Scientist: The target is the putative HTH-type transcriptional activator HxlR from Streptococcus sobrinus.

Target sequence: MVENSCPVKLTLSLISSKWKVLIIHELLSGKKRYGQLERTLSPITKKVLSENLRELETGSLIGRTVYPTKPVKVEYYLTDLGFSLEPILNAMSDWGEAYKRINEG

Starting minibinder: SERALRIIRGLKVNIRMFAASGQLSEKDAKKYLKQIDKLVEKFEKAGGKDEEKLVKAIIKIVKKLIKVALSPFAKNIYNQYIRMLEALLQ

The two are predicted to dock like this:
């Protein structure tokens, strides 16, 4: 259990890397195979991609399905909890755009 | 159609979370979750036809959620859902 009682810090711990946000964004459009994520998020390394996927899975934001085909097929998807973050990410994007306008203006 | 259902799945989680945190009454959460479930069931029973009708009906429910939400944060999140759903009607 997380000892820190700060809810903002808890949220950050779930999505705190640029790779986690990018993976979530990619999965908003549907299931993706490992190779699809690797190619889209290039130049991410396999080690870094696997670490971020594992952490998102531990946070219950994504799931994976393993198909016993030749070769083995693994697909990643957002859970219902993962989808519930979308409006929060949209609000963060809105704030970021406003911040850019202040600094460009 | 898959995009609409994904949005609705996230919306249902937010309704339950806001009820648990006192930002929406338990009575209202139960009421609107039931209405959402009926709309999704009807859409799926019809073979996933007429996504536009589903989206428009869900938007009406979210507008009601905005009215009964007990916090500015919940109202803002529901406004984001309106925006996401309206984008599907473009």
């Amino acid at each position: 259990m997380v000892e820190n009682s700060c809810p903002v810090k808890l949220t950050l711990s779930l999505i705190s890397s640029k790779w986690k946000v990018l993976i979530i964004h990619e999965l908003l459009s549907g299931k993706k195979r490992y190779g699809q994520l690797e190619r889209t998020l290039s130049p991410i390394t396999k080690k870094v991609l696997s670490e971020n996927l594992r952490e998102l899975e531990t946070g219950s934001l994504i799931g994976r399905t393993v198909y016993p085909t030749k070769p083995v097929k693994v697909e990643y998807y957002l859970t219902d909890l993962g989808f519930s973050l979308e409006p929060i990410l949209n609000a963060m994007s809105d704030w970021g755009e406003a911040y850019k306008r202040i600094n460009e203006g | 159609s898959e995009r609409a259902l994904r949005i609705i799945r996230g919306l249902k989680v937010n309704i339950r979370m806001f009820a648990a945190s006192g930002q929406l009454s338990e009575k209202d959460a139960k009421k609107y979750l039931k209405q959402i479930d009926k709309l999704v069931e009807k859409f799926e029973k019809a073979g996933g036809k007429d996504e536009e009708k589903l989206v428009k009906a869900i938007i009406k429910i979210v507008k009601k959620l905005i009215k009964v939400a007990l916090s500015p944060f919940a109202k803002n999140i529901y406004n984001q859902y309106i925006r996401m759903l309206e984008a599907l009607l473009q």

Colleague: Everything said here about structure and binding comes from computed predictions, not measurements.

Scientist: The first step changes the binder's first helix with R6->L, I7->R and R9->Y. What happens?

Colleague: Predicted affinity falls sharply, and no reliable pose emerges. In the starting design, R6 hydrogen-bonds to the target's S29 backbone, I7 grazes its E86, and R9 forms a salt bridge with its D80. Tyrosine lacks the charge for that bridge, which may matter. The start remains the template.

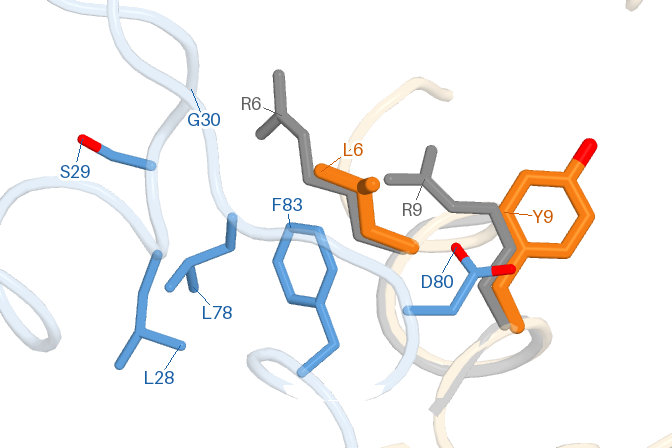
R6->L and R9->Y are overlaid on the template's pose near target S29, D80 and F83, with old side chains gray, new ones orange and target residues blue. Each close-up shows one of several predicted models, with close polar atoms joined by dashes; a bond that most other predictions lack is treated as absent in the text.

Scientist: What about R3->Q, R9->Q and R83->I?

Colleague: Predicted affinity is much lower, with no dependable pose. These arginines pair with the target's E86, D80 and D94, respectively. Neutral replacements probably leave those acids without partners.

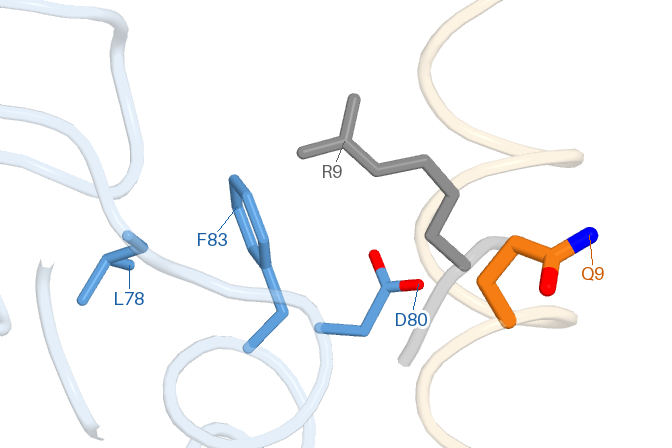
R9->Q is shown beside target L78, D80 and F83.

Scientist: And R3->K, with Q80->F and R83->N in the fourth helix?

Colleague: That is predicted to be harmful, and the placement is uncertain. Lysine keeps the charge at position 3, but phenylalanine cannot make Q80's hydrogen bond to target D94, and asparagine cannot make R83's salt bridge to it.

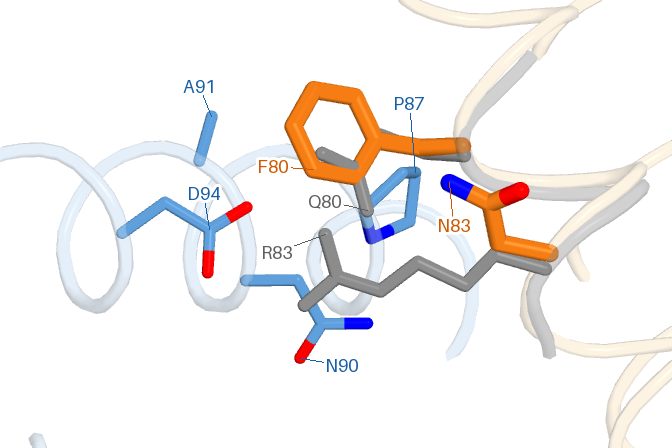
Q80->F and R83->N appear with target P87, N90, A91 and D94.

Scientist: How do R6->N, L70->E and R83->K fare?

Colleague: Predicted affinity rises, and this becomes the template. N6 gives up the bond to target S29 but still rests against target F83. K83 preserves the bridge to target D94, while position 70, in a loop, has no lasting contact before or after. The contacts don't explain the gain.

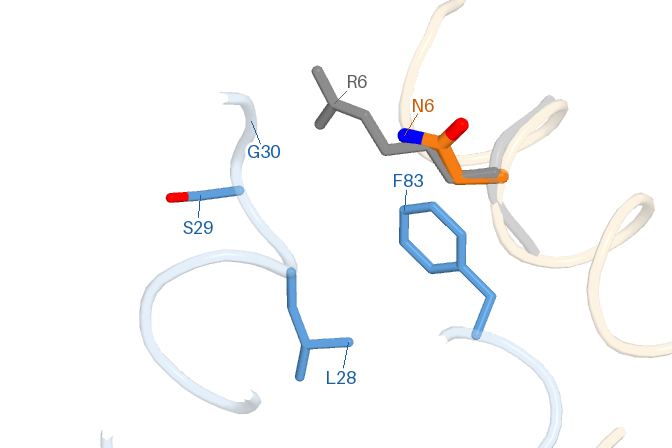
R6->N is shown near target S29 and F83.

Scientist: Next come R9->T, G10->R and I77->M.

Colleague: Predicted affinity drops steeply, and no pose is trustworthy. Threonine lacks R9's reach and charge, and methionine alters a residue lying against target P87. G10 just brushes the target's D80, F83 and S84, so arginine may not fit there.

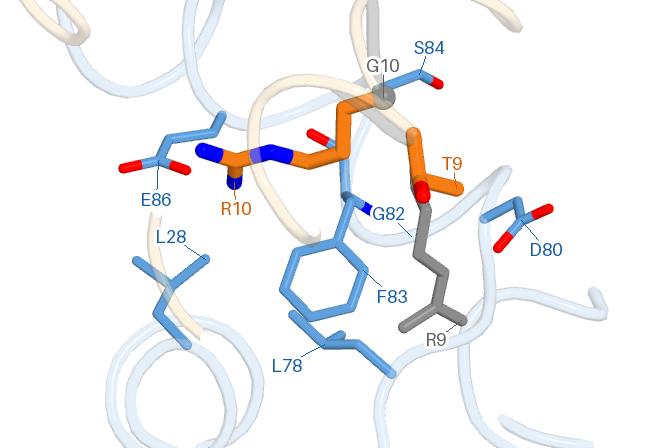
R9->T and G10->R are overlaid on the template's pose near target D80, F83 and S84.

Scientist: What of R9->S, G10->F and K83->R?

Colleague: They are predicted to be very harmful, leaving the pose unresolved. Arginine at 83 already bridges to target D94 in the starting design, so the likelier culprits are the lost charge at 9 and the bulky ring at 10.

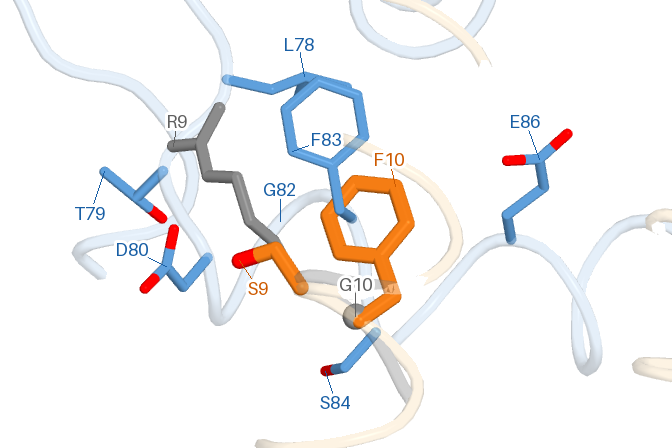
R9->S and G10->F are overlaid on the template's pose near target D80, F83 and S84.

Scientist: And E2->D in the first helix, with K75->I in the fourth?

Colleague: Predicted affinity is higher, and both join the template. Neither position makes steady contact with the target before or after, so any effect is presumably indirect.

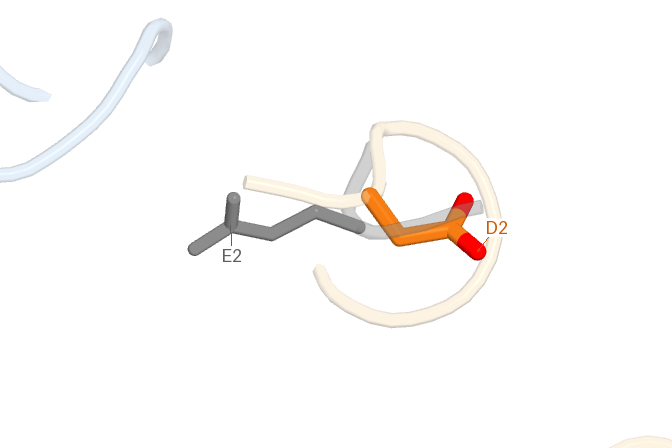
E2->D is shown, with no target residue close enough to draw.

Scientist: What follows from R3->H, R9->Q and Y81->E?

Colleague: A large fall in predicted affinity, without a credible pose. The arginines that pair with target E86 and D80 are gone. Glutamate also replaces a ring packed against target P87, and a charge probably suits that nonpolar surface poorly.

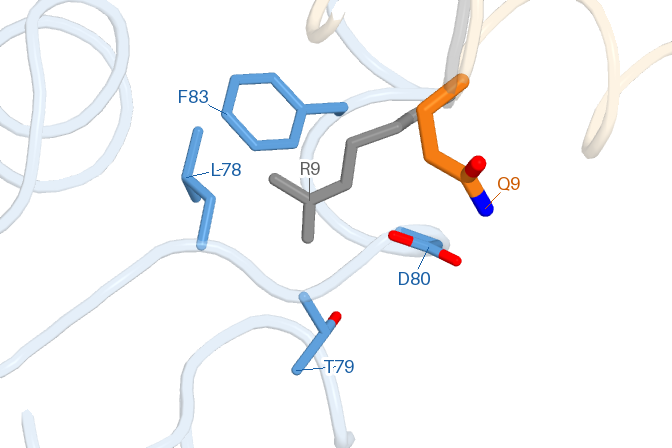
R9->Q is overlaid on the template's pose near target D80 and F83.

Scientist: Suppose the step is G10->L, V13->K and Y81->W.

Colleague: Predicted affinity is far lower, with no settled pose. V13 nestles against the target's D80, L81 and S84, and Y81 against its P87. Every replacement is larger, so crowding is plausible even though R9 is kept.

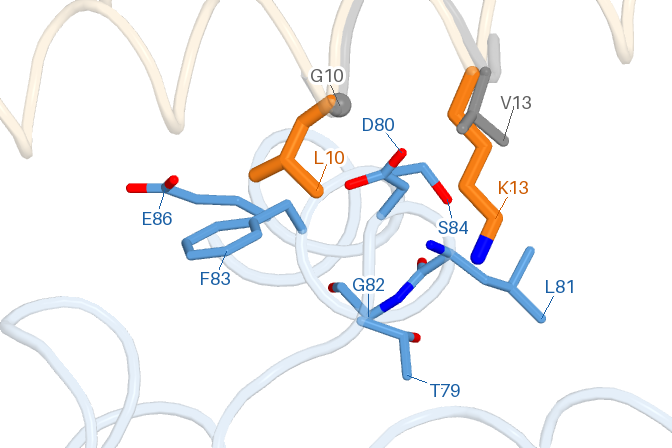
V13->K and G10->L are overlaid on the template's pose near target D80, L81, F83 and S84.

Scientist: How about R3->Q, R9->M and K83->M?

Colleague: Predicted affinity plunges, and the binder cannot be placed reliably. Methionine mimics the greasy stem of arginine or lysine, but none of these replacements offers a positive charge to target E86, D80 or D94.

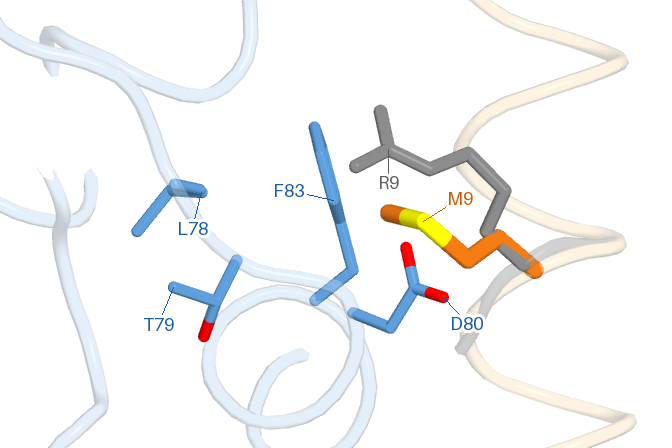
R9->M is overlaid on the template's pose near target D80 and F83.

Scientist: And R9->Q, V13->L and Q80->N?

Colleague: Predicted affinity falls a long way. Q9 still packs against target D80 and F83, but a hydrogen bond to D80 replaces the salt bridge. L13 keeps valine's neighbours. The shorter N80 bonds to target N90 instead of D94, and the binder's K83 also loses its bridge to D94. Weaker pairing with both acids may explain the result.

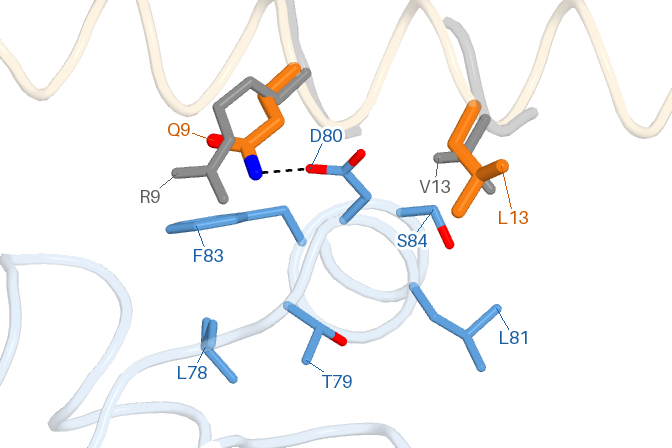
R9->Q and V13->L appear with target D80, L81, F83 and S84.

Scientist: What do V13->R, I77->M and Y81->M do?

Colleague: They are predicted to be strongly harmful, and no firm pose results. Arginine brings length and charge to valine's spot by target L81, while flexible methionines may cradle target P87 less well than isoleucine and tyrosine.

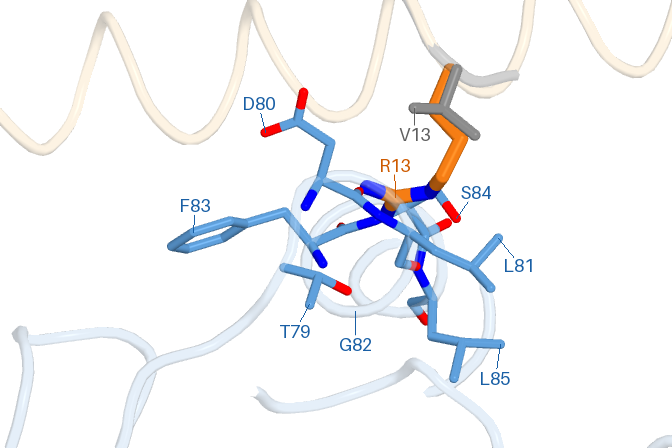
V13->R is overlaid on the template's pose near target D80, L81 and S84.

Scientist: Then A4->P, F43->Y and I58->M, in the first, second and third helices?

Colleague: Predicted affinity rises, so all are carried forward. None of these positions, old or new, holds a steady contact with the target, and the interface offers no explanation.

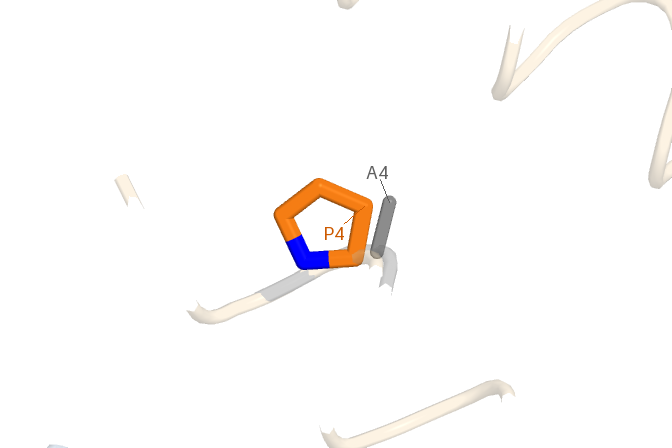
A4->P is shown, with no target residue within drawing range.

Scientist: What about A20->E, N76->L and Q80->Y?

Colleague: This step is predicted to be helpful and becomes the template. Positions 20 and 76 stay out of regular contact. Like glutamine, Y80 touches target P87 and hydrogen-bonds to D94, but it now also packs against N90, A91 and D94. A broad ring with a polar tip seems to suit this patch, though its contribution isn't isolated.

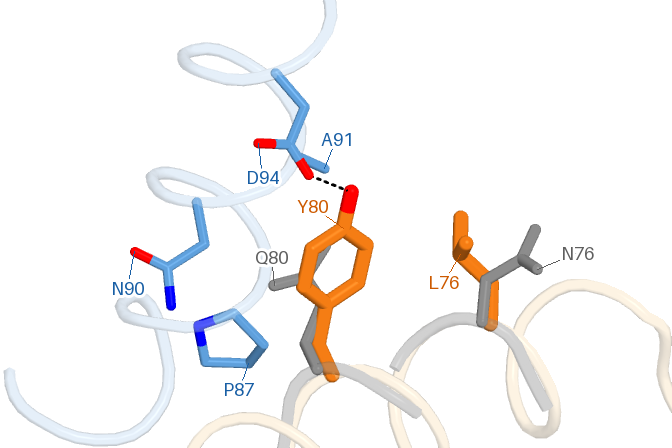
Q80->Y and N76->L appear with target P87, N90, A91 and D94.

Scientist: And R9->M, G10->H and Y80->F?

Colleague: Predicted affinity is much lower, and the pose is in doubt. In this template, R9 bonds to the target's L78 backbone as well as bridging to its D80, and methionine can do neither. Histidine may crowd position 10, and phenylalanine lacks the hydroxyl for bonding to target D94.

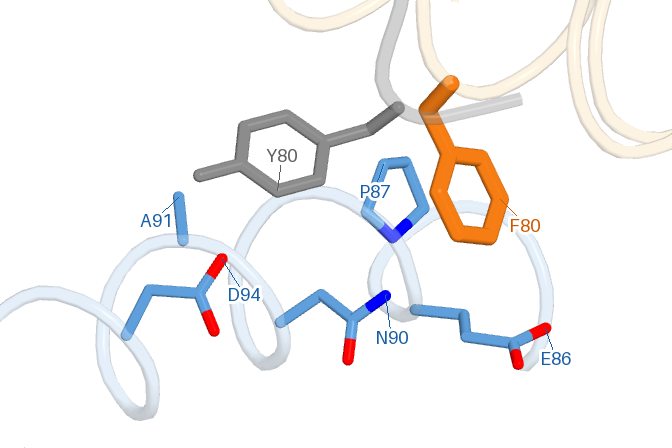
Y80->F is shown beside target P87, N90, A91 and D94.

Scientist: How do R3->Y, Y81->H and M84->Y turn out?

Colleague: Predicted affinity falls steeply. Y3 reaches target L28 but trades the salt bridge to E86 for a hydrogen bond. H81 still meets target P87, with a smaller ring. Y84 keeps methionine's contact with target E86 but leaves P87, packing against and bonding to N90. The new contacts apparently fail to repay the lost charge pairing and proline coverage.

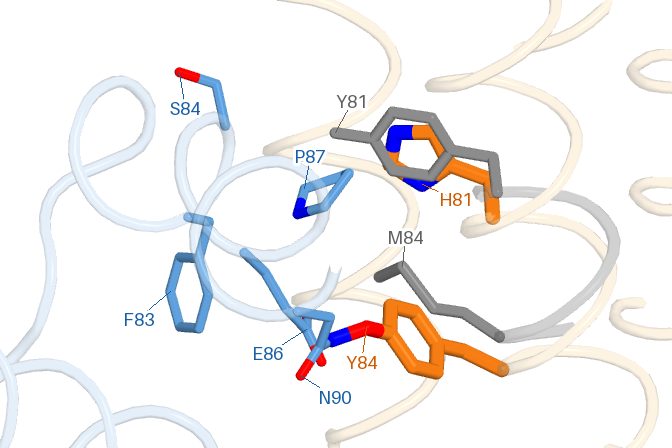
M84->Y and Y81->H appear with target E86, P87 and N90.

Scientist: What happens with R3->M, R9->I and I77->K?

Colleague: Predicted affinity is far lower, with no convincing pose. Nonpolar side chains replace the partners of target E86 and D80, while a charged one replaces the isoleucine against target P87. Each looks like a chemical mismatch.

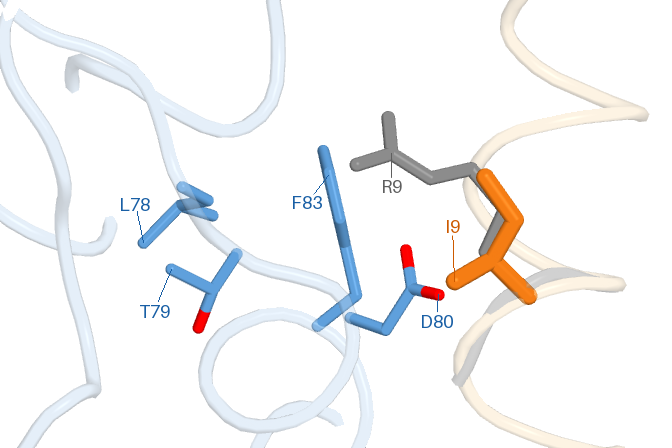
R9->I is overlaid on the template's pose near target L78, D80 and F83.

Scientist: And V13->I, I77->L and K83->Q?

Colleague: Predicted affinity is lower, so the template stays. I13 keeps valine's contacts, and L77 adds target I88 to P87. However, Q83 loses the bridge to target D94, and the binder's R9 loses its bond to the L78 backbone. Those losses may outweigh the extra packing.

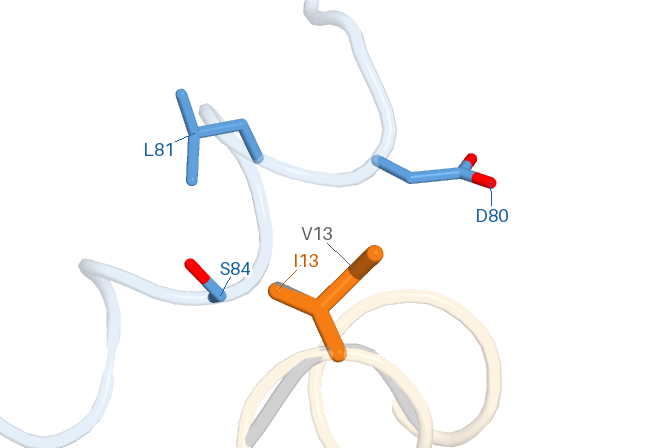
V13->I is shown beside target D80, L81 and S84.

Scientist: Which design comes out best overall?

Colleague: The template carrying E2->D, A4->P, R6->N, A20->E, F43->Y, I58->M, L70->E, K75->I, N76->L, Q80->Y and R83->K. Its predicted affinity is far above the start's, and its interface is modelled with confidence.

Final sequence: SDRPLNIIRGLKVNIRMFAESGQLSEKDAKKYLKQIDKLVEKYEKAGGKDEEKLVKAMIKIVKKLIKVAESPFAILIYNYYIKMLEALLQ

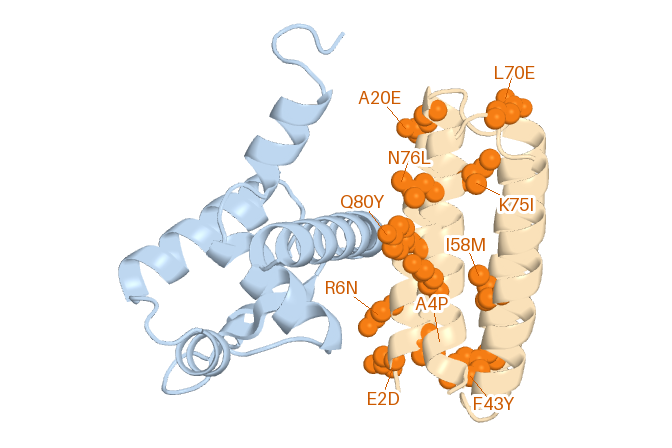
The whole final complex shows the target in pale blue and the binder in pale orange, with side chains that differ from the start as orange spheres.

Scientist: So what does this target want from a binder?

Colleague: The predictions favor positive side chains facing its acids: arginine at binder position 3 for E86, arginine at 9 for D80, and lysine or arginine at 83 for D94. They favor glycine at 10 and compact valine at 13, with N14 bonding to the target's S84 backbone and N6 resting on its F83. The binder's I77, Y81 and M84 cover target P87, while Y80 extends that packing and bonds to D94.

Because changes come in groups, single positions remain inferences. Still, the predictions argue against neutralizing the salt bridges, adding bulk at 10, or putting charge at 13, 77 or 81.